The binder covers a patch of the ribonuclease P protein component of Bacillus thuringiensis subsp. konkukian where a helix near the amino terminus lies beside a β-sheet. Aromatic and aliphatic side chains are exposed here, bordered by serines, amides and lysines.

The target sequence is: MKKKHRIKKNDEFQTVFQKGKSNANRQFVVYQLDKEEQPNFRIGLSVSKKIGNAVVRNRIKRMIRQSITELKDEIDSGKDFVIIARKPCAEMTYEELKKSLIHVFKRSGMKRIKSSVRK

The binder is a nanobody of 121 residues, which starts as: EVQLVESGGGLVQPGRSLTLSCAASGFTSSIVMMTWYRQAPGKQRELVAFIVVYYTYYADSVKGRFTISRDNAKNSIYLQMNSLRPEDTALYYCAAQLAGTRQGEYDALYWGQGTQVTVSS

Predicted starting complex, target first:
Amino acid sequence: MKKKHRIKKNDEFQTVFQKGKSNANRQFVVYQLDKEEQPNFRIGLSVSKKIGNAVVRNRIKRMIRQSITELKDEIDSGKDFVIIARKPCAEMTYEELKKSLIHVFKRSGMKRIKSSVRK
Amino acid sequence: EVQLVESGGGLVQPGRSLTLSCAASGFTSSIVMMTWYRQAPGKQRELVAFIVVYYTYYADSVKGRFTISRDNAKNSIYLQMNSLRPEDTALYYCAAQLAGTRQGEYDALYWGQGTQVTVSS
């Protein structure tokens, strides 16, 4: 996942949490915030030490980033997202995790994901 | 309906500690975010700390002195306040945001009544 698609600053996470909208499933909470003039979407990841050790957390982060890379052309630009992994992510395969991300993004209004060519 | 009840405020000397509690009840979906705010006399309300699932955030003015935590068994969050200063004097209150069924900040937030903290010699 390219640097231009990453949220780095803590105050930007705070802004998304305070002003954004959230949707959830059993594995993820996703916040989104409209950033009208932003040419690219950006992603912040939150994978807590309470989910597992560093190996487990880094695996979860890699799977999320790979999923986003595969979906990047289907994710709306002009938005900041914060993706919070919940405890069930620790036991998931890549295929299960990607399916769960697609599910929660569709609930968040990302209608183009894996579904169709926009008309 | 969600109810939030704060407790643990009081009068303390500078340099001392207090622990604030916020007990949540009546929720039908997961509370994903809980926040401590404070409002000092004559000042605007300000964010102190929040917890989103496991993610914690602290305002710069309290970082390193305050710790937010959550007890899922008691449906409660806490604010441990160490090294208290006179400028920490304020009404402290918590807020909660529910996941999955709410989208707007406006309708998703539930507020407690507040607990007073006074730090004075």

Residues are numbered sequentially along each chain, not by an antibody scheme. All structures and effects on binding are a prediction model's estimates, presumably reasonable but never measured.

At the start, the binder engages mainly through CDR2. Its Phe50, Val52 and Tyr55 gather around target Phe17, its Val53 lies on target Ile84, and its Tyr54 and Tyr57 extend the footprint. Each mutant is made from the best design so far, called the parent, and compared with it.

## Mutant 1: Q97F

Binder Gln97, in CDR3, only grazes target Ser22 and Tyr31. Its mutation to phenylalanine is flagged for a large predicted loss of affinity, and the parent is retained. The mutant cannot be placed reliably on the target, so its contacts are unknown. A rigid ring with no hydrogen-bonding groups may be a poor neighbour for these two hydroxyl-bearing residues.

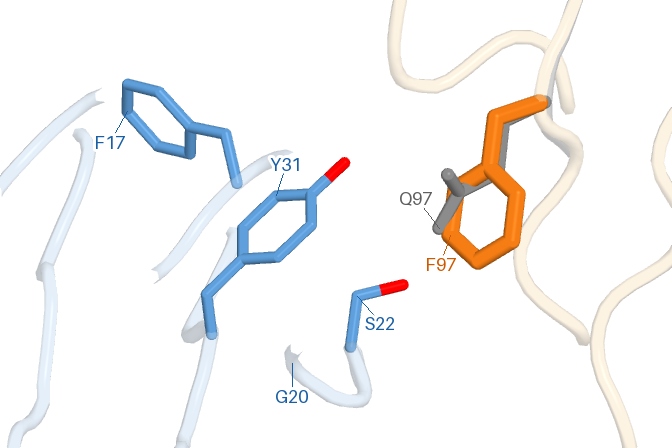
Q97F, laid onto the parent's pose near target Phe17, Ser22 and Tyr31, with the old side chain gray, the new one orange and target residues blue. In every panel, a dashed line is a polar contact in that particular model; the text counts only contacts that most of the models share.

## Mutant 2: L98I

Binder Leu98, also in CDR3, makes no lasting contact with the target. In mutant L98I, predicted binding is enhanced, and this design becomes the parent. Ile98 makes no lasting contact either, but binder Ala99 now rests on target Ser22, and the backbone of binder Gly100 hydrogen-bonds to the Ser22 backbone and to target Asn23. The effect is probably indirect: a β-branched residue favors an extended chain and may align the loop with the target strand.

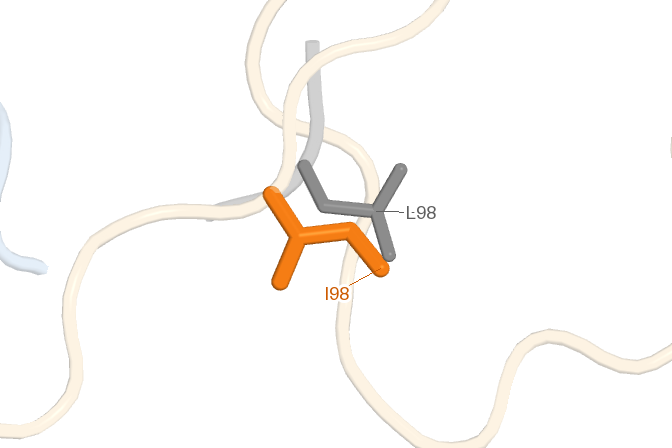
The L98I site, with no target residue close enough to be drawn.

## Mutant 3: V52P

Binder Val52 sits against target Phe17, Tyr31 and Ile84, a hydrophobic cluster spanning helix and sheet. It seems that V52P, placed in the parent, is highly unfavorable to predicted binding, and it is dropped. No dependable complex emerges. Proline is nonpolar, but it lacks valine's forked shape and backbone amide hydrogen, so it may both fit the cluster poorly and distort CDR2.

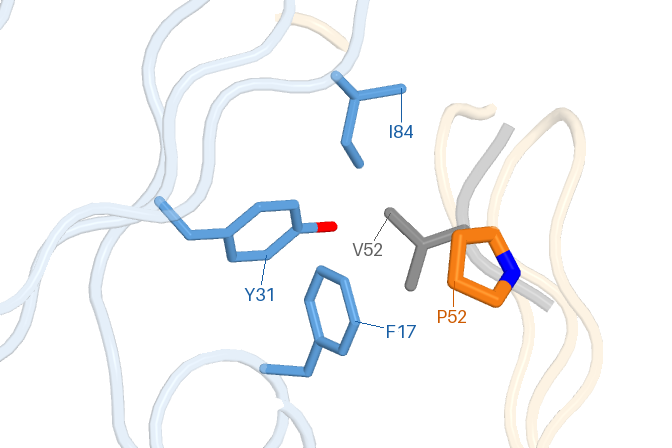
V52P beside target Phe17, Tyr31 and Ile84.

## Mutant 4: A99L

Binder Ala99 lies against target Ser22 and Asn23. Next to the parent, the A99L variant is predicted to bind worse, and it is set aside. Leu99 touches target Asn23 and Ala24, while binder Gly100 loses its hydrogen bonds to the strand and binder Tyr55 leaves target Phe13. The larger side chain probably holds the two backbones apart.

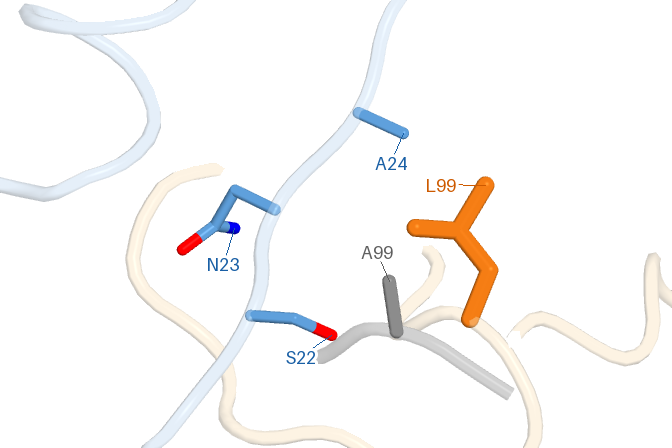
A99L along target Ser22, Asn23 and Ala24.

## Mutant 5: M33I and R102N

Binder Met33, in CDR1, brushes target Phe17 and Tyr31, and binder Arg102, in CDR3, brushes target Asn23. The pair M33I and R102N is flagged for a steep fall in predicted affinity, and neither is kept. The mutant has no well-defined bound position. Isoleucine may adapt to the aromatic rings less readily than flexible methionine, but the two mutations cannot be judged separately.

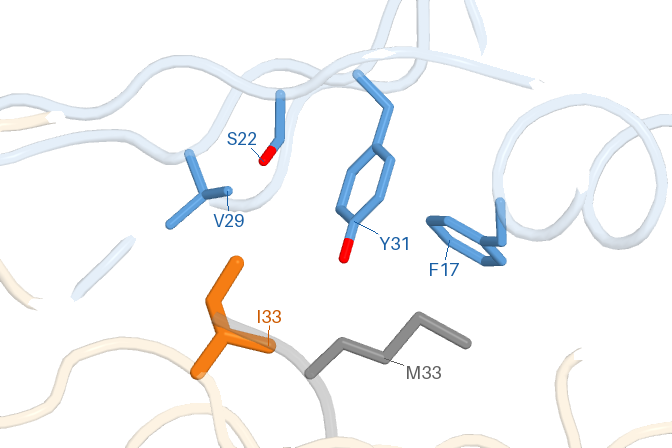
M33I near target Phe17, Ser22, Val29 and Tyr31.

## Mutant 6: M33E and Y54Q

Binder Met33 is at the fringe of target Phe17 and Tyr31, while binder Tyr54 lies across target Ser48, Lys50 and Ile51. With M33E and Y54Q together, predicted binding is greatly diminished, and the parent stands. There is no trustworthy structure to inspect. A charge beside the hydrophobic cluster could be costly, as could the loss of tyrosine's broad face, and either or both may be responsible.

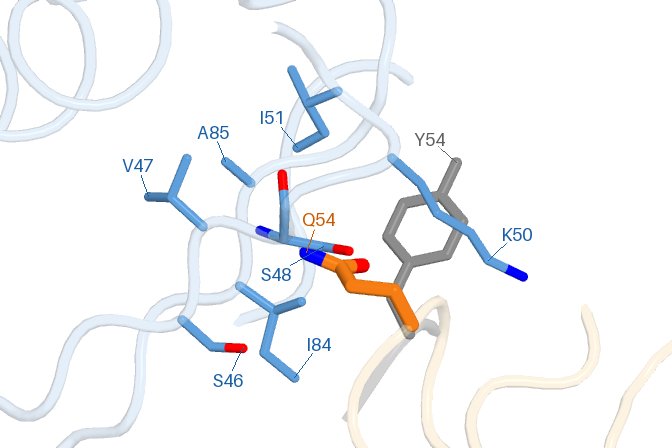
Y54Q, laid onto the parent's pose, with target residues including Ser48, Lys50, Ile51 and Ile84.

## Mutant 7: F50S

Binder Phe50 covers Gln14, Phe17 and Gln18 on one face of the target helix. In the parent, F50S appears strongly unfavorable to modelled binding and is discarded. Ser50 hydrogen-bonds to target Gln14, but the ring's packing is gone. Binder Val32 and Val53 also lose target Val29, and binder Val52 loses target Tyr31. A hydrogen bond seems a poor exchange for an aromatic surface that helps seat its neighbours.

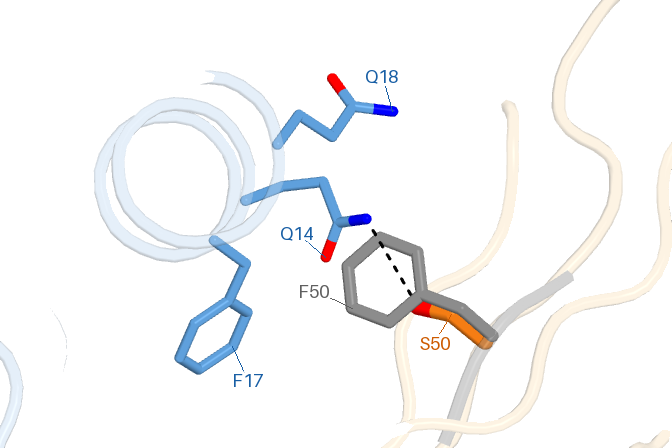
F50S facing target Gln14, Phe17 and Gln18.

## Mutant 8: Y55T

Binder Tyr55 hydrogen-bonds to target Asn10 and leans on target Phe13 and Phe17. Compared with the parent, the Y55T variant is expected to bind much worse, so tyrosine stays. Thr55 bonds to target Ser46 instead, and the nanobody moves: its Tyr57 reaches target Phe17, while its Ala99 and Gly104 lose their contacts with target Ser22 and Lys21, respectively. Threonine keeps a hydroxyl but presumably lacks the reach and ring needed to hold the helix.

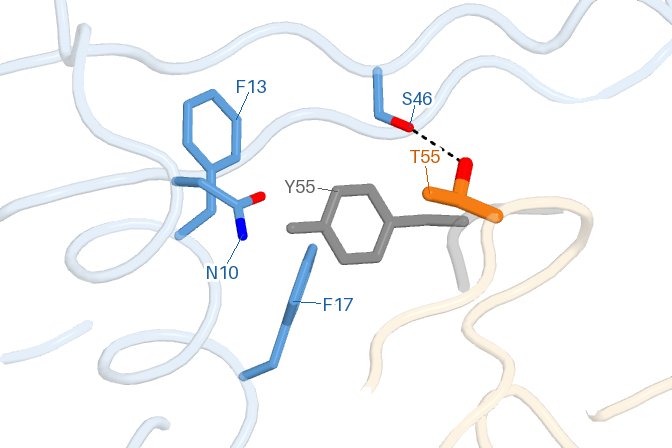
Y55T among target Asn10, Phe13, Phe17 and Ser46.

## Mutant 9: A99R

This mutation puts arginine in place of binder Ala99, which touches target Ser22 and Asn23. A99R is flagged for a predicted loss of affinity and is not retained. Arg99 rests on target Ala24, binder Gly100 loses its bonds to the strand, and binder Tyr55 loses its bond to target Asn10. Since leucine and arginine disrupt the same backbone pairing, size is a likelier cause than charge.

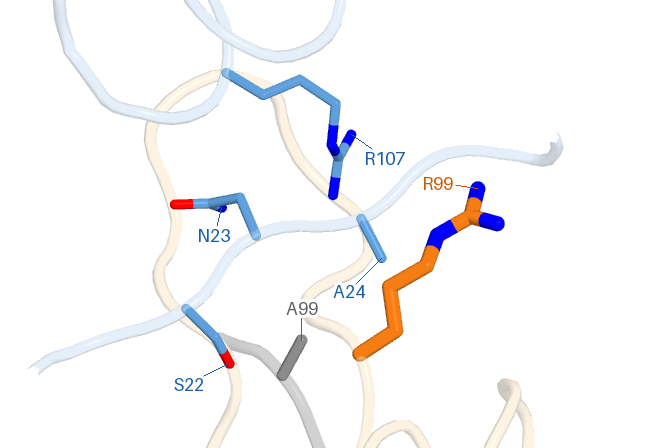
A99R near target Ser22, Asn23, Ala24 and Arg107.

## Mutant 10: F50E and Q103Y

Binder Phe50 lies over target Gln14, Phe17 and Gln18, and binder Gln103 touches target Gly109 and hydrogen-bonds to target Lys111. In the mutant carrying F50E and Q103Y, computed binding is sharply diminished, and both are dropped. No convincing arrangement of the partners is found. The serine result suggests that losing the ring at position 50 could suffice, although Q103Y may contribute.

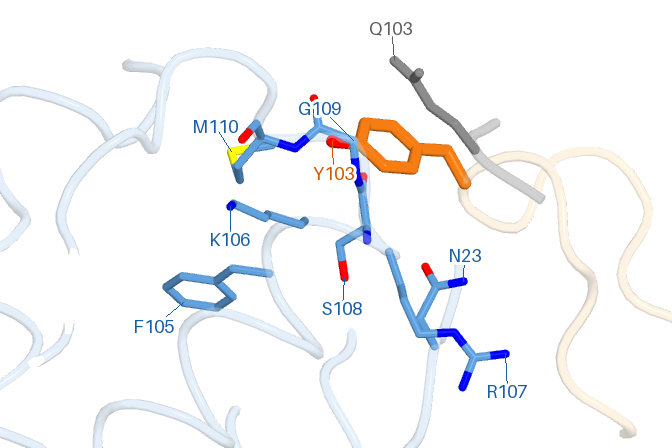
Q103Y, laid onto the parent's pose, near target Asn23 and the stretch from Phe105 to Met110.

## Mutant 11: Y57D and T101I

Binder Tyr57 both touches and hydrogen-bonds to target Gln14, while binder Thr101 just reaches target Arg107. It seems that Y57D and T101I together are unfavorable to predicted binding, and the parent is unchanged. Asp57 keeps both kinds of contact with Gln14, and the Ile101 backbone bonds to Arg107. However, binder Tyr55 parts from target Phe13, and binder Gly104 from target Lys21. These indirect losses may account for the result, which cannot be assigned to either mutation.

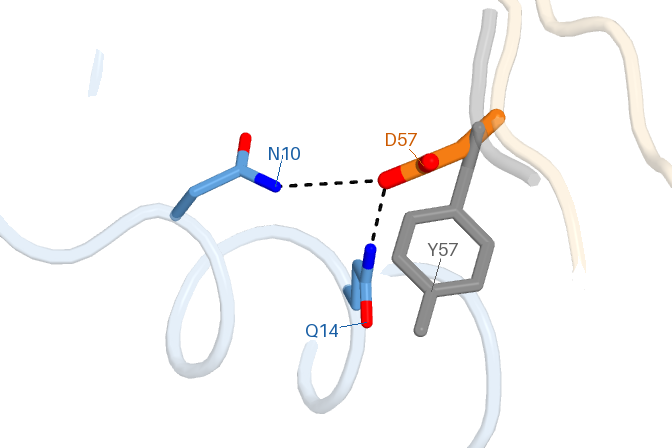
Y57D beside target Asn10 and Gln14.

## Mutant 12: G104S

Binder Gly104 hydrogen-bonds through its backbone to target Lys21. Next to the parent, the G104S variant is predicted to bind better, and it is carried forward along with L98I. Ser104 has no persistent target contact in this complex, so the contacts do not explain the gain. One possibility is that replacing glycine makes CDR3 less flexible and cheaper to order on binding.

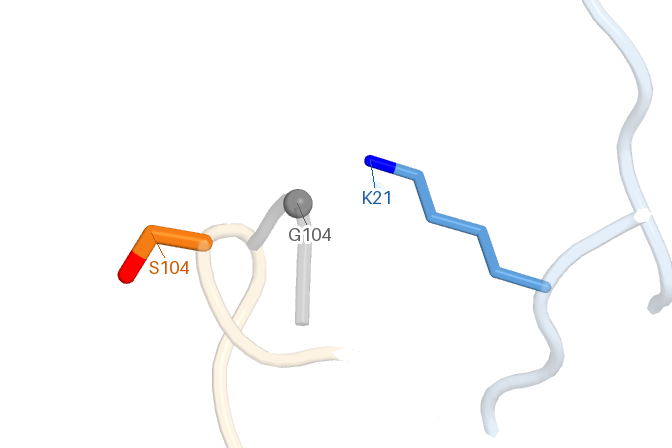
G104S near target Lys21.

## Mutant 13: V52T

Threonine exchanges one methyl group of binder Val52 for a hydroxyl, at the point where it meets target Phe17, Tyr31 and Ile84. V52T is flagged for a major loss of computed affinity, and valine remains. The mutant's placement is too uncertain to give contacts. Because shape hardly changes, polarity is the likely cause: a hydroxyl here would shed water and perhaps find no partner in return.

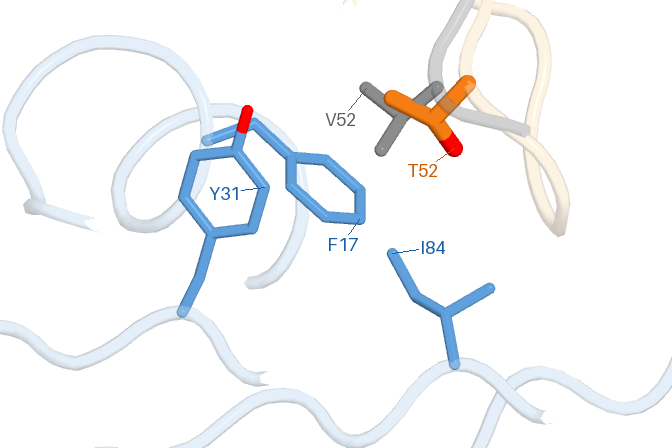
V52T, laid onto the parent's pose, against target Phe17, Tyr31 and Ile84.

## Mutant 14: D107N

Binder Asp107, in CDR3, touches target Lys21 and Ser22 and hydrogen-bonds to both the backbone and side chain of that serine. In mutant D107N, predicted binding is diminished, so aspartate is kept. Asn107 only skims Ser22. The neutral amide is a weaker hydrogen-bond acceptor than the carboxylate and may also forfeit an attraction to the lysine.

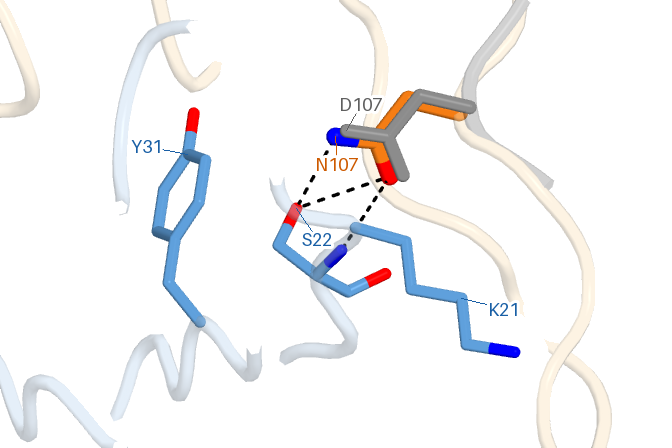
D107N beside target Lys21, Ser22 and Tyr31.

## Mutant 15: M33E and T101S

In the present parent, binder Met33 rests on target Phe17, and binder Thr101 lightly touches target Asn23 and Arg107. Placed in this background, M33E and T101S appear very unfavorable to predicted binding and are rejected. No reliable binding mode results. Both mutants containing Glu33 fare badly, which casts suspicion on a charge next to the aromatic cluster, though M33E is never tested alone.

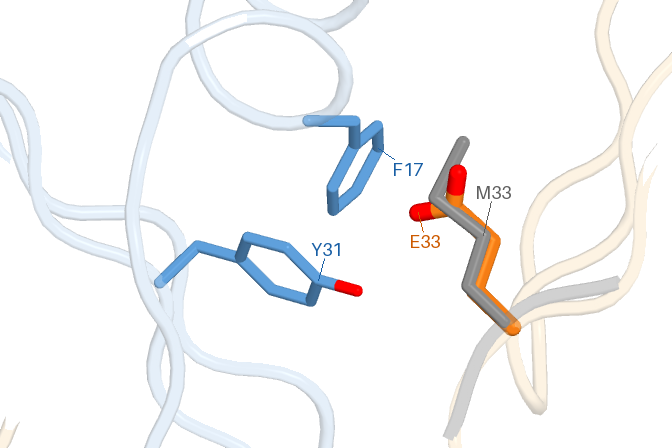
M33E, laid onto the parent's pose, near target Phe17 and Tyr31.

## Mutant 16: F50Y and E105D

Binder Phe50 spans target Gln14, Phe17 and Gln18, and binder Glu105 has only a glancing contact with target Lys21. Next to the parent, the variant with F50Y and E105D is predicted to bind better, and both are kept. Tyr50 stays on Phe17 and Gln18, while Asp105 has no regular partner.

The nanobody shifts, bringing its Val32 onto target Ser22, its Met33 onto target Tyr31 and its Val53 onto target Arg86. Hydrogen bonds from binder Tyr57 to target Gln14 and from binder Asp107 to target Ser22 are lost. The broader packing may outweigh them, but neither mutation can be credited alone.

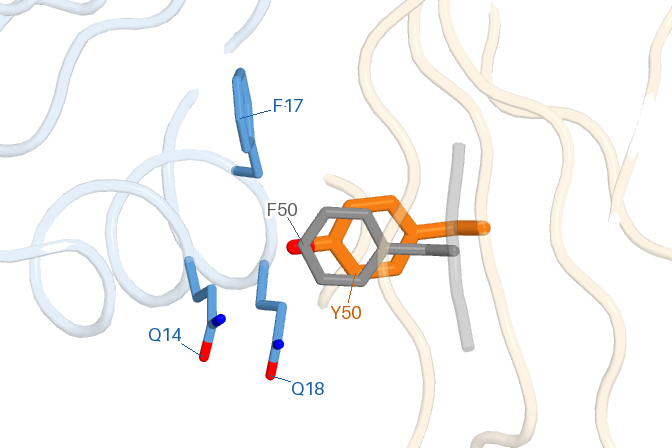
F50Y facing target Gln14, Phe17 and Gln18.

## The resulting complex

The best design is mutant 16, which carries F50Y, L98I, G104S and E105D. It is predicted to bind far better than the start, and its interface is modelled with confidence.

Its sequence is: EVQLVESGGGLVQPGRSLTLSCAASGFTSSIVMMTWYRQAPGKQRELVAYIVVYYTYYADSVKGRFTISRDNAKNSIYLQMNSLRPEDTALYYCAAQIAGTRQSDYDALYWGQGTQVTVSS

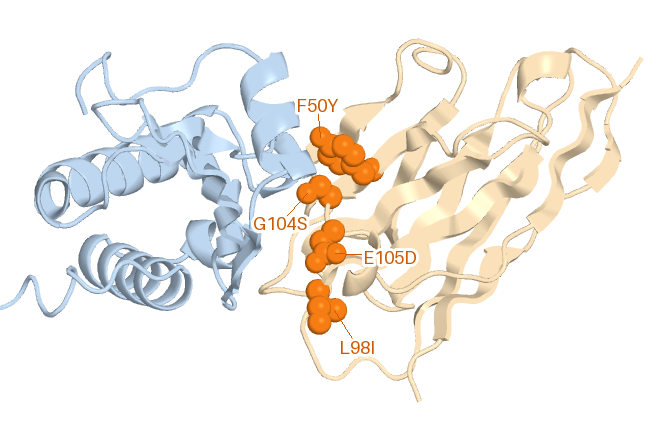
The whole final complex, with the target pale blue, the binder pale orange and the side chains that differ from the start as orange spheres.

## What the target asks of a binder

The predictions favor a hydrophobic cover over target Phe17, Tyr31 and Ile84. Binder Val52 is at its centre, where neither proline nor threonine serves. Aromatic rings at binder positions 50 and 55 hold the helix, with Tyr55 also bonding to target Asn10. Binder Met33, Tyr54 and Tyr57 appear worth keeping, although the evidence comes only from double mutants.

Along the target strand, the predictions favor a close approach by the CDR3 backbone, with isoleucine at binder position 98, a small residue at 99 and serine over glycine at 104. In the final complex, binder Gly100 and Thr101 pair with the backbone of target Ser22, and binder Ser104 with that of target Gln18. Binder Gln97 bonds to target Ser22 and Tyr31. Aspartate is preferred to asparagine at binder position 107, at least before the last shift in pose.

The changes to avoid, by these predictions, are polarity or charge against the hydrophobic cluster, small residues in place of the rings on the helix, and bulky substitutions at binder positions 97 and 99.